# Reviewing a minibinder against a Cytophagales putative sterol carrier protein

The starting design was a 70-residue, three-helix minibinder set against a largely helical face of a putative sterol carrier protein from Cytophagales.

Target sequence: MSLESFTERVKKVVGTDSGLGKSVKFDLKGEGVVFVDATQVPNVISHEDKEADCTVKISEENANKMIDGDLNLMAAYMTGKVKVNGDMEMAMKVVQLIARRVKEGNI

Starting binder: NPPTPAELAAILKQISTLFKQFEQKVKEAKEAGEPVEKAVKRQQREFVQTFKDQGSDEGVEILRELMGEQ

The two are predicted to dock like this:
Amino acid sequence: MSLESFTERVKKVVGTDSGLGKSVKFDLKGEGVVFVDATQVPNVISHEDKEADCTVKISEENANKMIDGDLNLMAAYMTGKVKVNGDMEMAMKVVQLIARRVKEGNI
Amino acid sequence: NPPTPAELAAILKQISTLFKQFEQKVKEAKEAGEPVEKAVKRQQREFVQTFKDQGSDEGVEILRELMGEQ
């Protein structure tokens, strides 16, 4: 799956106003970035590789599994497959938002 | 019955702290020769039990979502 495909799914997760209030960057380990600026409404999503309040480093493959609801995020974090720099509480809010969207069938 | 925003924030903060602790414990178990899958499953059980002992149904539900269990 491509950076563009992941980006569109992130847009669906975030919607117009995710309520996150900070910035989150998904670093796909050389496949590019998806930067979510939730300090603005509507929230802005870009591929700009700049500093964020929270950076989640994850392979493209695992990022897609995460959004599919097929990734055990607890195990992935414990084994280093997912790394978080910055505001870990923000990372947990994003993960919970994704899980709820998957449960709702919106992504 | 839903958690207040303050209760949710406290649960997520506690989960964040435990994630860091359990990552280190899995690393230590691997260095001691334990199979990683076994160590991860043990830490997941302890994680869930921590919130059960506190009576936090909301924390248990969030953990199940994080494990990909619906």

Binder helix 1 lay along target Y77, M78, M88, M92 and K93. Helix 2 met the stretch from target N72 to M78, and helix 3 reached target A99 and K103. Binder F19, Q44, F47, L63 and M67 gathered around target M74, while binder L66 made a backbone hydrogen bond with target L73.

Every structure and binding effect described here was computed, not measured.

## Trial 1

Carrying A9D, L12V and Q43S, the binder was predicted to attach about as firmly as the start, which stayed the best design so far. On helix 1, D9 gained a salt bridge to target K93, and V12 traded target M92 for E89. On helix 2, the shorter S43 lost target M78. Gains and losses may have cancelled.

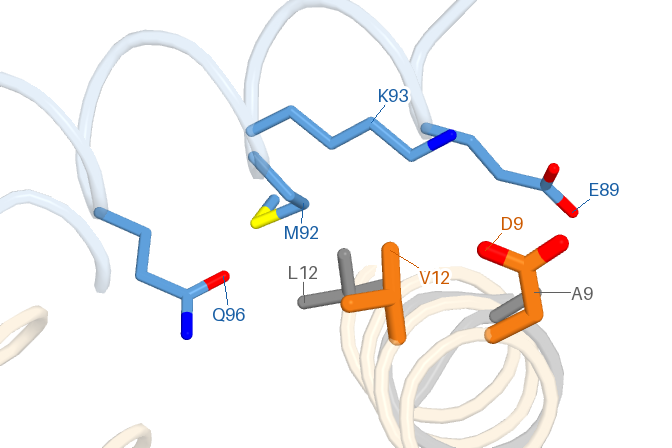
L12V and A9D, with old side chains gray and new ones orange, beside target E89, M92, K93 and Q96 in blue. The close-ups each come from a single predicted structure, whose polar contacts are dashed; the text goes by what most predictions agree on, which may be fewer bonds.

## Trial 2

In the predictions, E23F, Q44W and E61W appeared to compromise binding severely. The original residues, one per helix, had made hydrogen bonds to target Y77 and N72 and a salt bridge to target K103. Bulky aromatics plausibly disrupted these polar links, but the binder could not be placed reliably enough to tell.

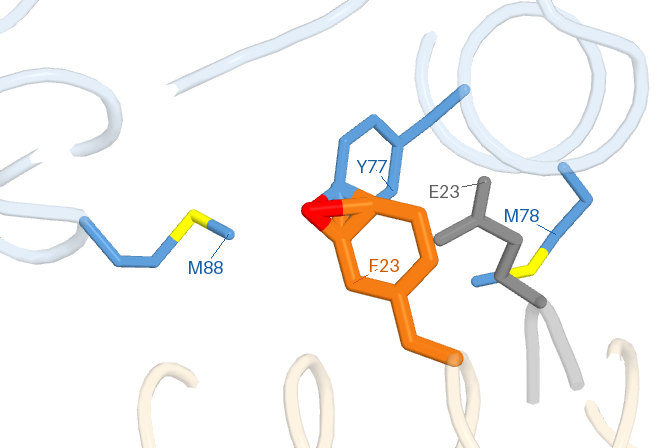
E23F with target Y77, M78 and M88.

## Trial 3

Where V40N, Q43V and M67T were made, predicted affinity slipped. Binder V40 and Q43 on helix 2 had rested on target A75 and M78, and M67 on helix 3 against target N72 and M74. The variant's position was too uncertain for its contacts to explain the drop.

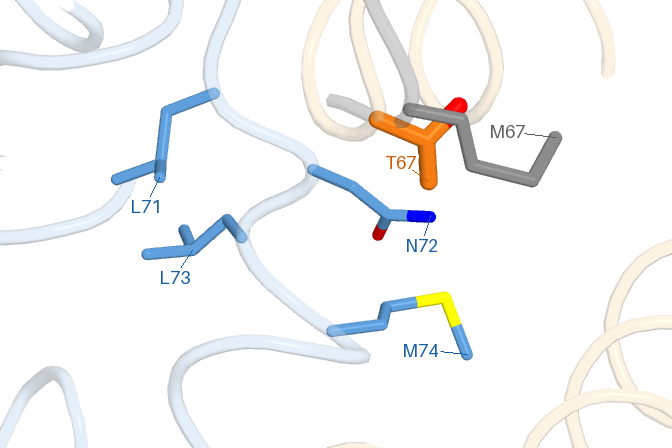
M67T beside target L71, N72, L73 and M74.

## Trial 4

With L12Q and S16M on helix 1, the binder was expected to hold about equally well. Q12 kept target M92 and hydrogen-bonded to target Q96, while M16 extended from target M88 to E89 and M92. Binder E23 lost its hydrogen bond to target Y77, perhaps offsetting the added packing. The start was retained.

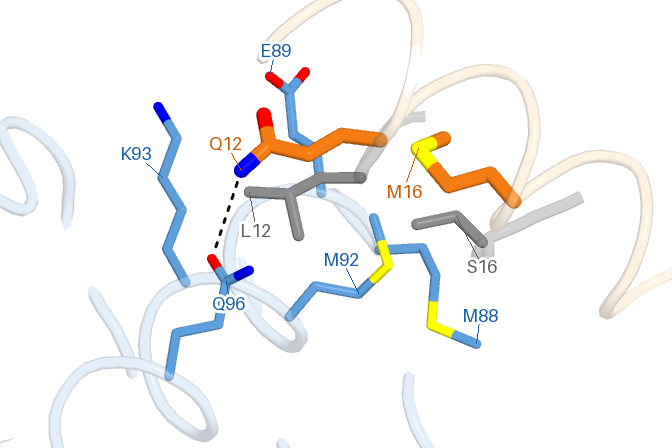
S16M and L12Q with target M88, E89, M92, K93 and Q96.

## Trial 5

As modelled, F19L, E23K and E65I appeared to boost binding greatly, giving a new best design so far. On helix 1, L19 kept target Y77 but released M74 and M92, and K23 lay against target Y77 and M78 without the former hydrogen bond. On helix 3, I65 stayed on target A99 and gave up the salt bridge to K103.

Binder L66 also gained a backbone hydrogen bond to target M74. A smaller residue at 19 and a nonpolar one at 65 may have improved the seating, though no swap was tested alone.

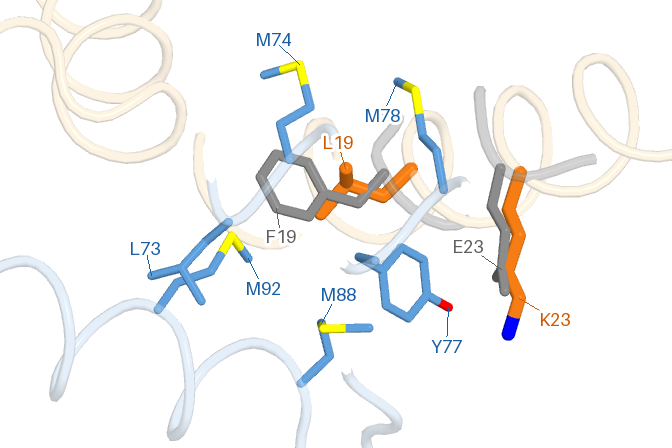
F19L and E23K with target M74, Y77, M78 and M92.

## Trial 6

Once V36S, I62H and I65F were made, computed affinity fell sharply. S36 on helix 2 and H62 on helix 3 had little or no target contact. F65 spread over target G69, V95, I98, A99 and V102, but binder L66 lost target V95 and binder M67 lost target N72. The ring may have crowded its neighbours.

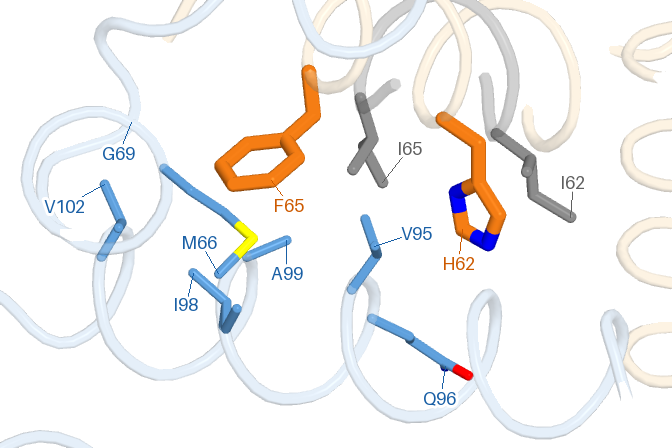
I65F and I62H near target G69, V95, Q96, I98, A99 and V102.

## Trial 7

Carrying F47V and I62L, the binder was predicted to attach with similar firmness, and neither swap was kept. V47 on helix 2 lost target M74 and only grazed M78, while L62 settled against target Q96. Binder L19 picked up target M74 and M88, possibly compensating for the missing ring.

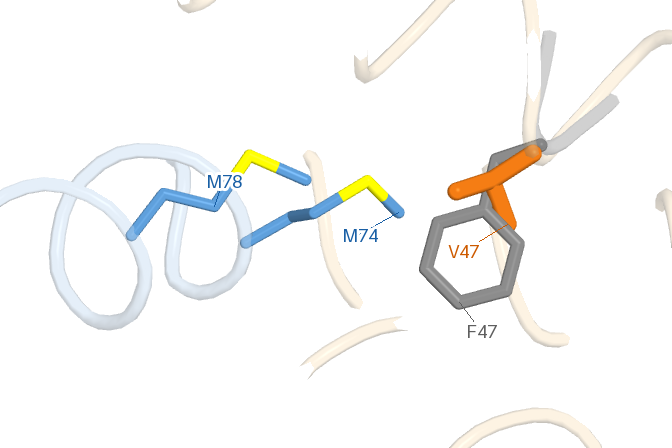
F47V opposite target M74 and M78.

## Trial 8

In the calculations, L12E, G68N and Q70N appeared neutral and were set aside. E12 exchanged leucine's packing for a salt bridge with target K93. In the binder's tail, N68 hydrogen-bonded to the backbone of target G69, while N70 lost target A99. The new polar links seemed only to balance what was lost.

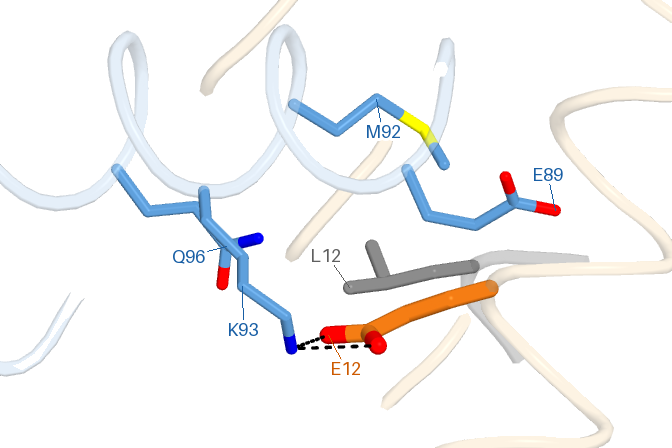
L12E beside target E89, M92, K93 and Q96.

## Trial 9

Where L19F, K20I and F47L were made, predicted affinity dropped steeply. F19 regained target M74 and M92, neighbouring I20 met target M88, and L47 kept target M74 but lost M78. More nonpolar contact from helix 1 did not make a better design, consistent with leucine fitting position 19 better than phenylalanine.

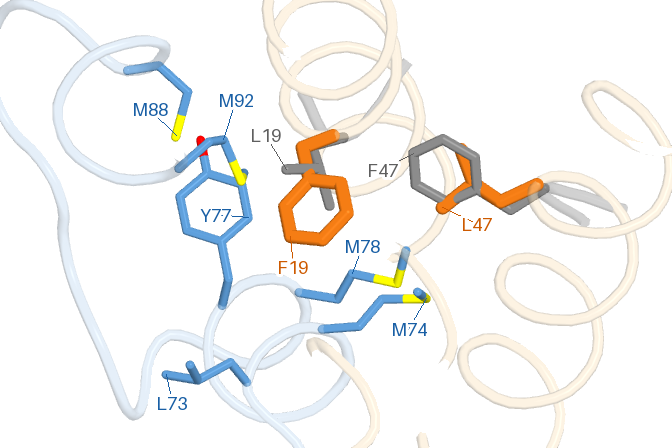
L19F and F47L with target M74, Y77, M78 and M92.

## Trial 10

Bearing V36A and L66P, the binder was expected to attach far less firmly. A36 gave up only a marginal touch on target T79. P66 kept the backbone hydrogen bonds to target L73 and M74 but lost leucine's packing on target M92 and V95. That loss, along with proline's tendency to distort helices, was the likelier cause.

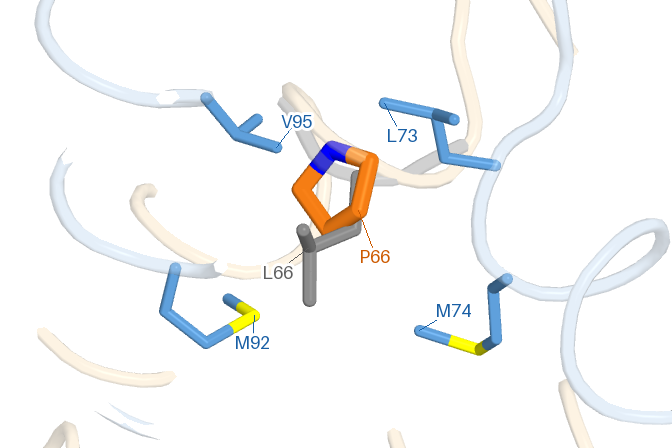
L66P among target L73, M74, M92 and V95.

## Trial 11

In the predictions, L12E and F22G appeared to boost binding, and both joined the best design so far. E12 made a salt bridge to target K93 and a hydrogen bond to target Q96. G22 largely released target M78, while binder L19 gained target M74 and M88. Since L12E had appeared in a neutral set, removing the ring at 22 may have helped by letting helix 1 settle.

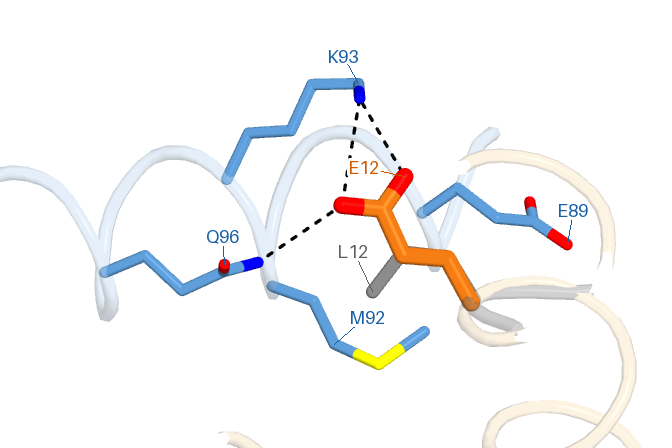
L12E with target E89, M92, K93 and Q96.

## Trial 12

With L19F, V40F and F47A in place, modelled affinity declined. F19 added target L73 and M92, F40 added target T79, and A47 lost target M78. Binder L63 and L66 stopped packing against target M74, and binder I65 left target V95, suggesting that the new rings unseated helix 3.

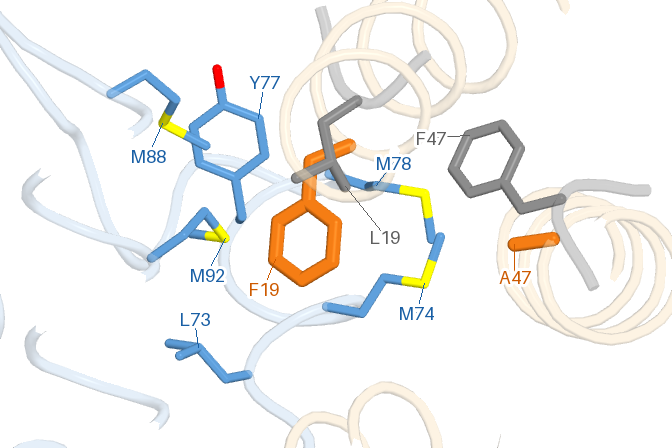
L19F and F47A near target L73, M74, Y77, M78 and M92.

## Trial 13

Carrying V36Q, L63F and I65V, the binder was predicted to hold less firmly. Q36 reached target T79, while on helix 3, F63 kept target M74 and V65 kept target V95 and A99. Binder L66 lost its packing against target M74, so the larger F63 may have disturbed the fit around that methionine.

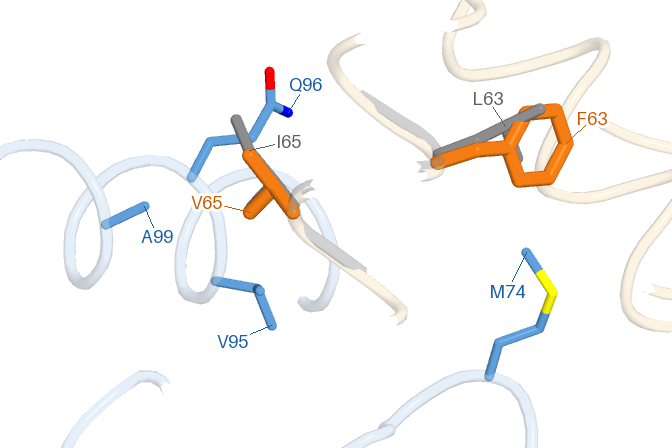
I65V and L63F with target M74, V95, Q96 and A99.

## Trial 14

As computed, E12D and K23M appeared neutral and were not adopted. The shorter D12 lost the salt bridge to target K93 but kept the hydrogen bond to target Q96. M23 covered target Y77 and M78 as lysine had, suggesting that a long, flexible chain mattered more there than positive charge.

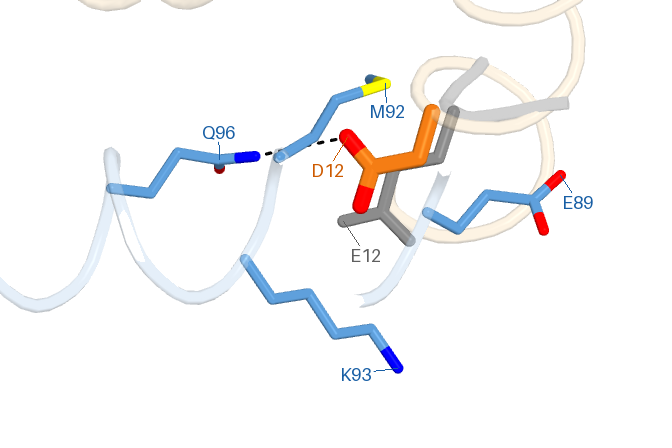
E12D beside target E89, M92, K93 and Q96.

## Trial 15

Where K13M, K20R and I62V were made, predicted affinity was roughly preserved, and the best design so far stood. On helix 1, M13 had no lasting contact and R20 rested on target M88 as lysine had. V62 drew back from target Q96. These positions seemed peripheral.

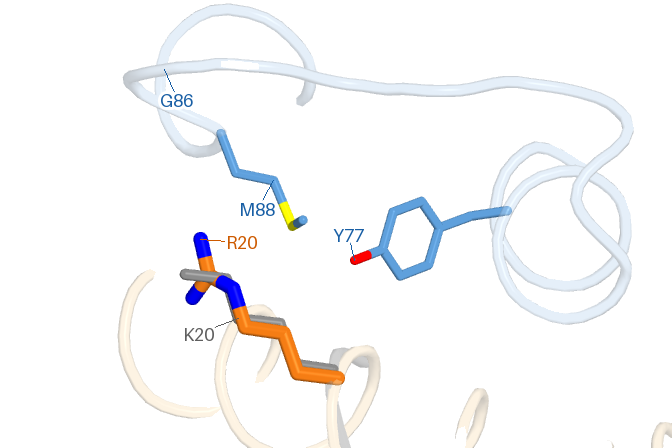
K20R near target Y77, G86 and M88.

## Trial 16

With K20N and F47Y, the binder was expected to attach about as firmly, and neither swap was retained. N20 exchanged packing on target M88 for a hydrogen bond to target Y77. Y47 lost target M74 and only skimmed M78, again suggesting that phenylalanine there was replaceable.

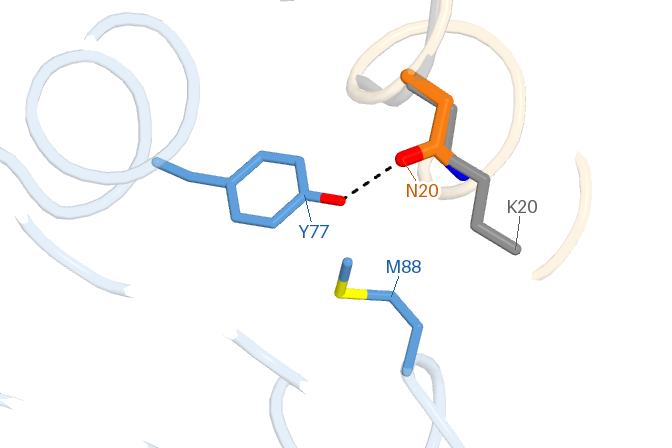
K20N with target Y77 and M88.

## Trial 17

In the predictions, K20R, E61D and L66F appeared to compromise binding. R20 stayed on target M88, but the shorter D61 lost the salt bridge to target K103. F66 kept leucine's contacts and added target Q96, while binder I62 lost target Q96 and binder I65 lost target V95. As K20R had been tolerated before, the helix 3 swaps were the likelier cause.

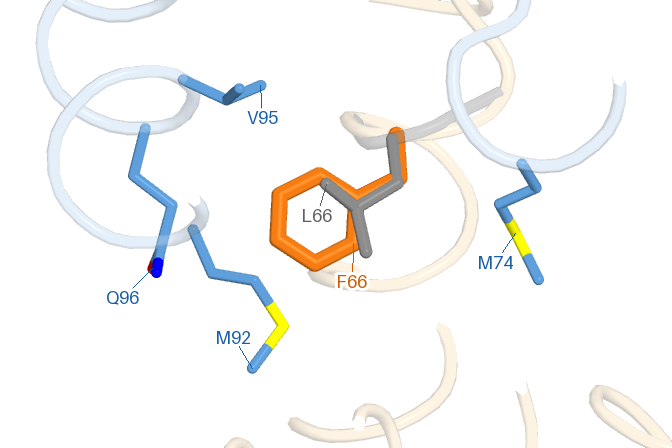
L66F among target M74, M92, V95 and Q96.

## Trial 18

Where K13A, E61R and Q70Y were made, predicted affinity climbed, and all three entered the best design so far. A13 remained marginal, and R61 gave up the salt bridge to target K103. In the tail, Y70 hydrogen-bonded to the backbone of target M66 and covered target G69, V95, I98, A99 and V102. A ring on this nonpolar patch may have helped, though its share was not isolated.

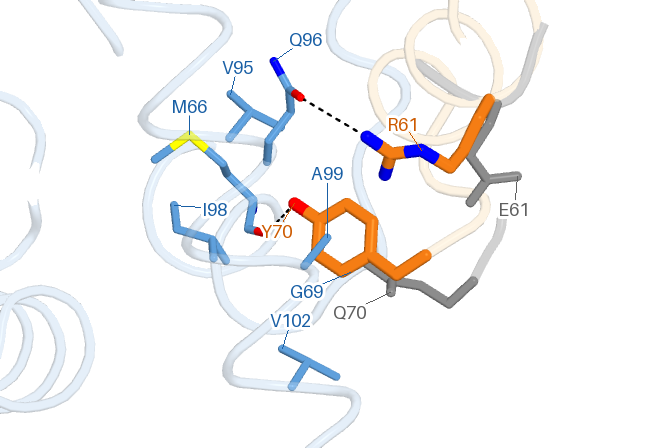
Q70Y and E61R with target M66, G69, V95, Q96, I98, A99 and V102.

## Trial 19

Carrying E12L, F47I and Y70N, the binder was predicted to attach about equally firmly, and the swaps were not kept. L12 replaced polar bonds with packing that included target M92, I47 lost target M78, and N70 gave up nearly all of tyrosine's contacts. The contacts did not explain why this cost so little, which cautioned against crediting Y70 alone for the previous gain.

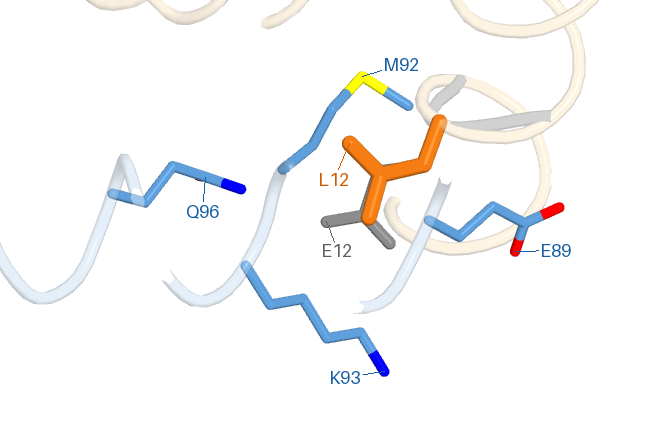
E12L beside target E89, M92, K93 and Q96.

## The best design overall

The design from trial 18 ranked highest, with predicted binding far better than the start and a confidently modelled interface. It carried L12E, K13A, F19L, F22G, E23K, E61R, E65I and Q70Y.

Final binder: NPPTPAELAAIEAQISTLLKQGKQKVKEAKEAGEPVEKAVKRQQREFVQTFKDQGSDEGVRILRILMGEY

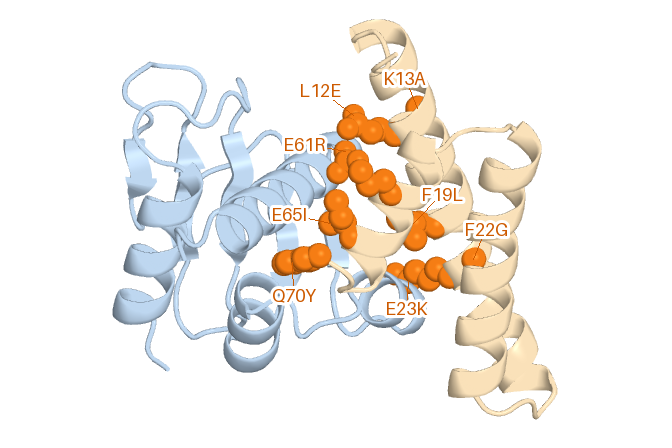
The final complex, with the target pale blue, the binder pale orange and side chains that differ from the start as orange spheres.

## What this target wants from a binder

The predictions favored moderately sized nonpolar side chains over the target's methionine-rich face. Binder L19, L63, L66 and M67 surrounded target M74, with L66 also bonding to the backbone of target L73 and M74 and packing on target M92 and V95. Isoleucine at binder 65 suited target V95 and A99, and lysine or methionine at binder 23 suited target Y77 and M78. The best design also had glycine at 22 and kept Q44 hydrogen-bonded to target N72.

There was more freedom elsewhere. Binder E12 paired with target K93 and Q96, and binder Y70 covered the patch around target I98, but neither appeared essential. Binder positions 13, 20, 47 and 62 each accepted several side chains.

The predictions disfavored designs with phenylalanine at binder 19, 63, 65 or 66, proline at 66, or aromatics at 23, 44 and 61 together. Because swaps always came in groups, these preferences remained inferences. Overall, the predictions favored keeping helix 3 seated against target M74 and V95 over adding bulk that gained contacts at its neighbours' expense.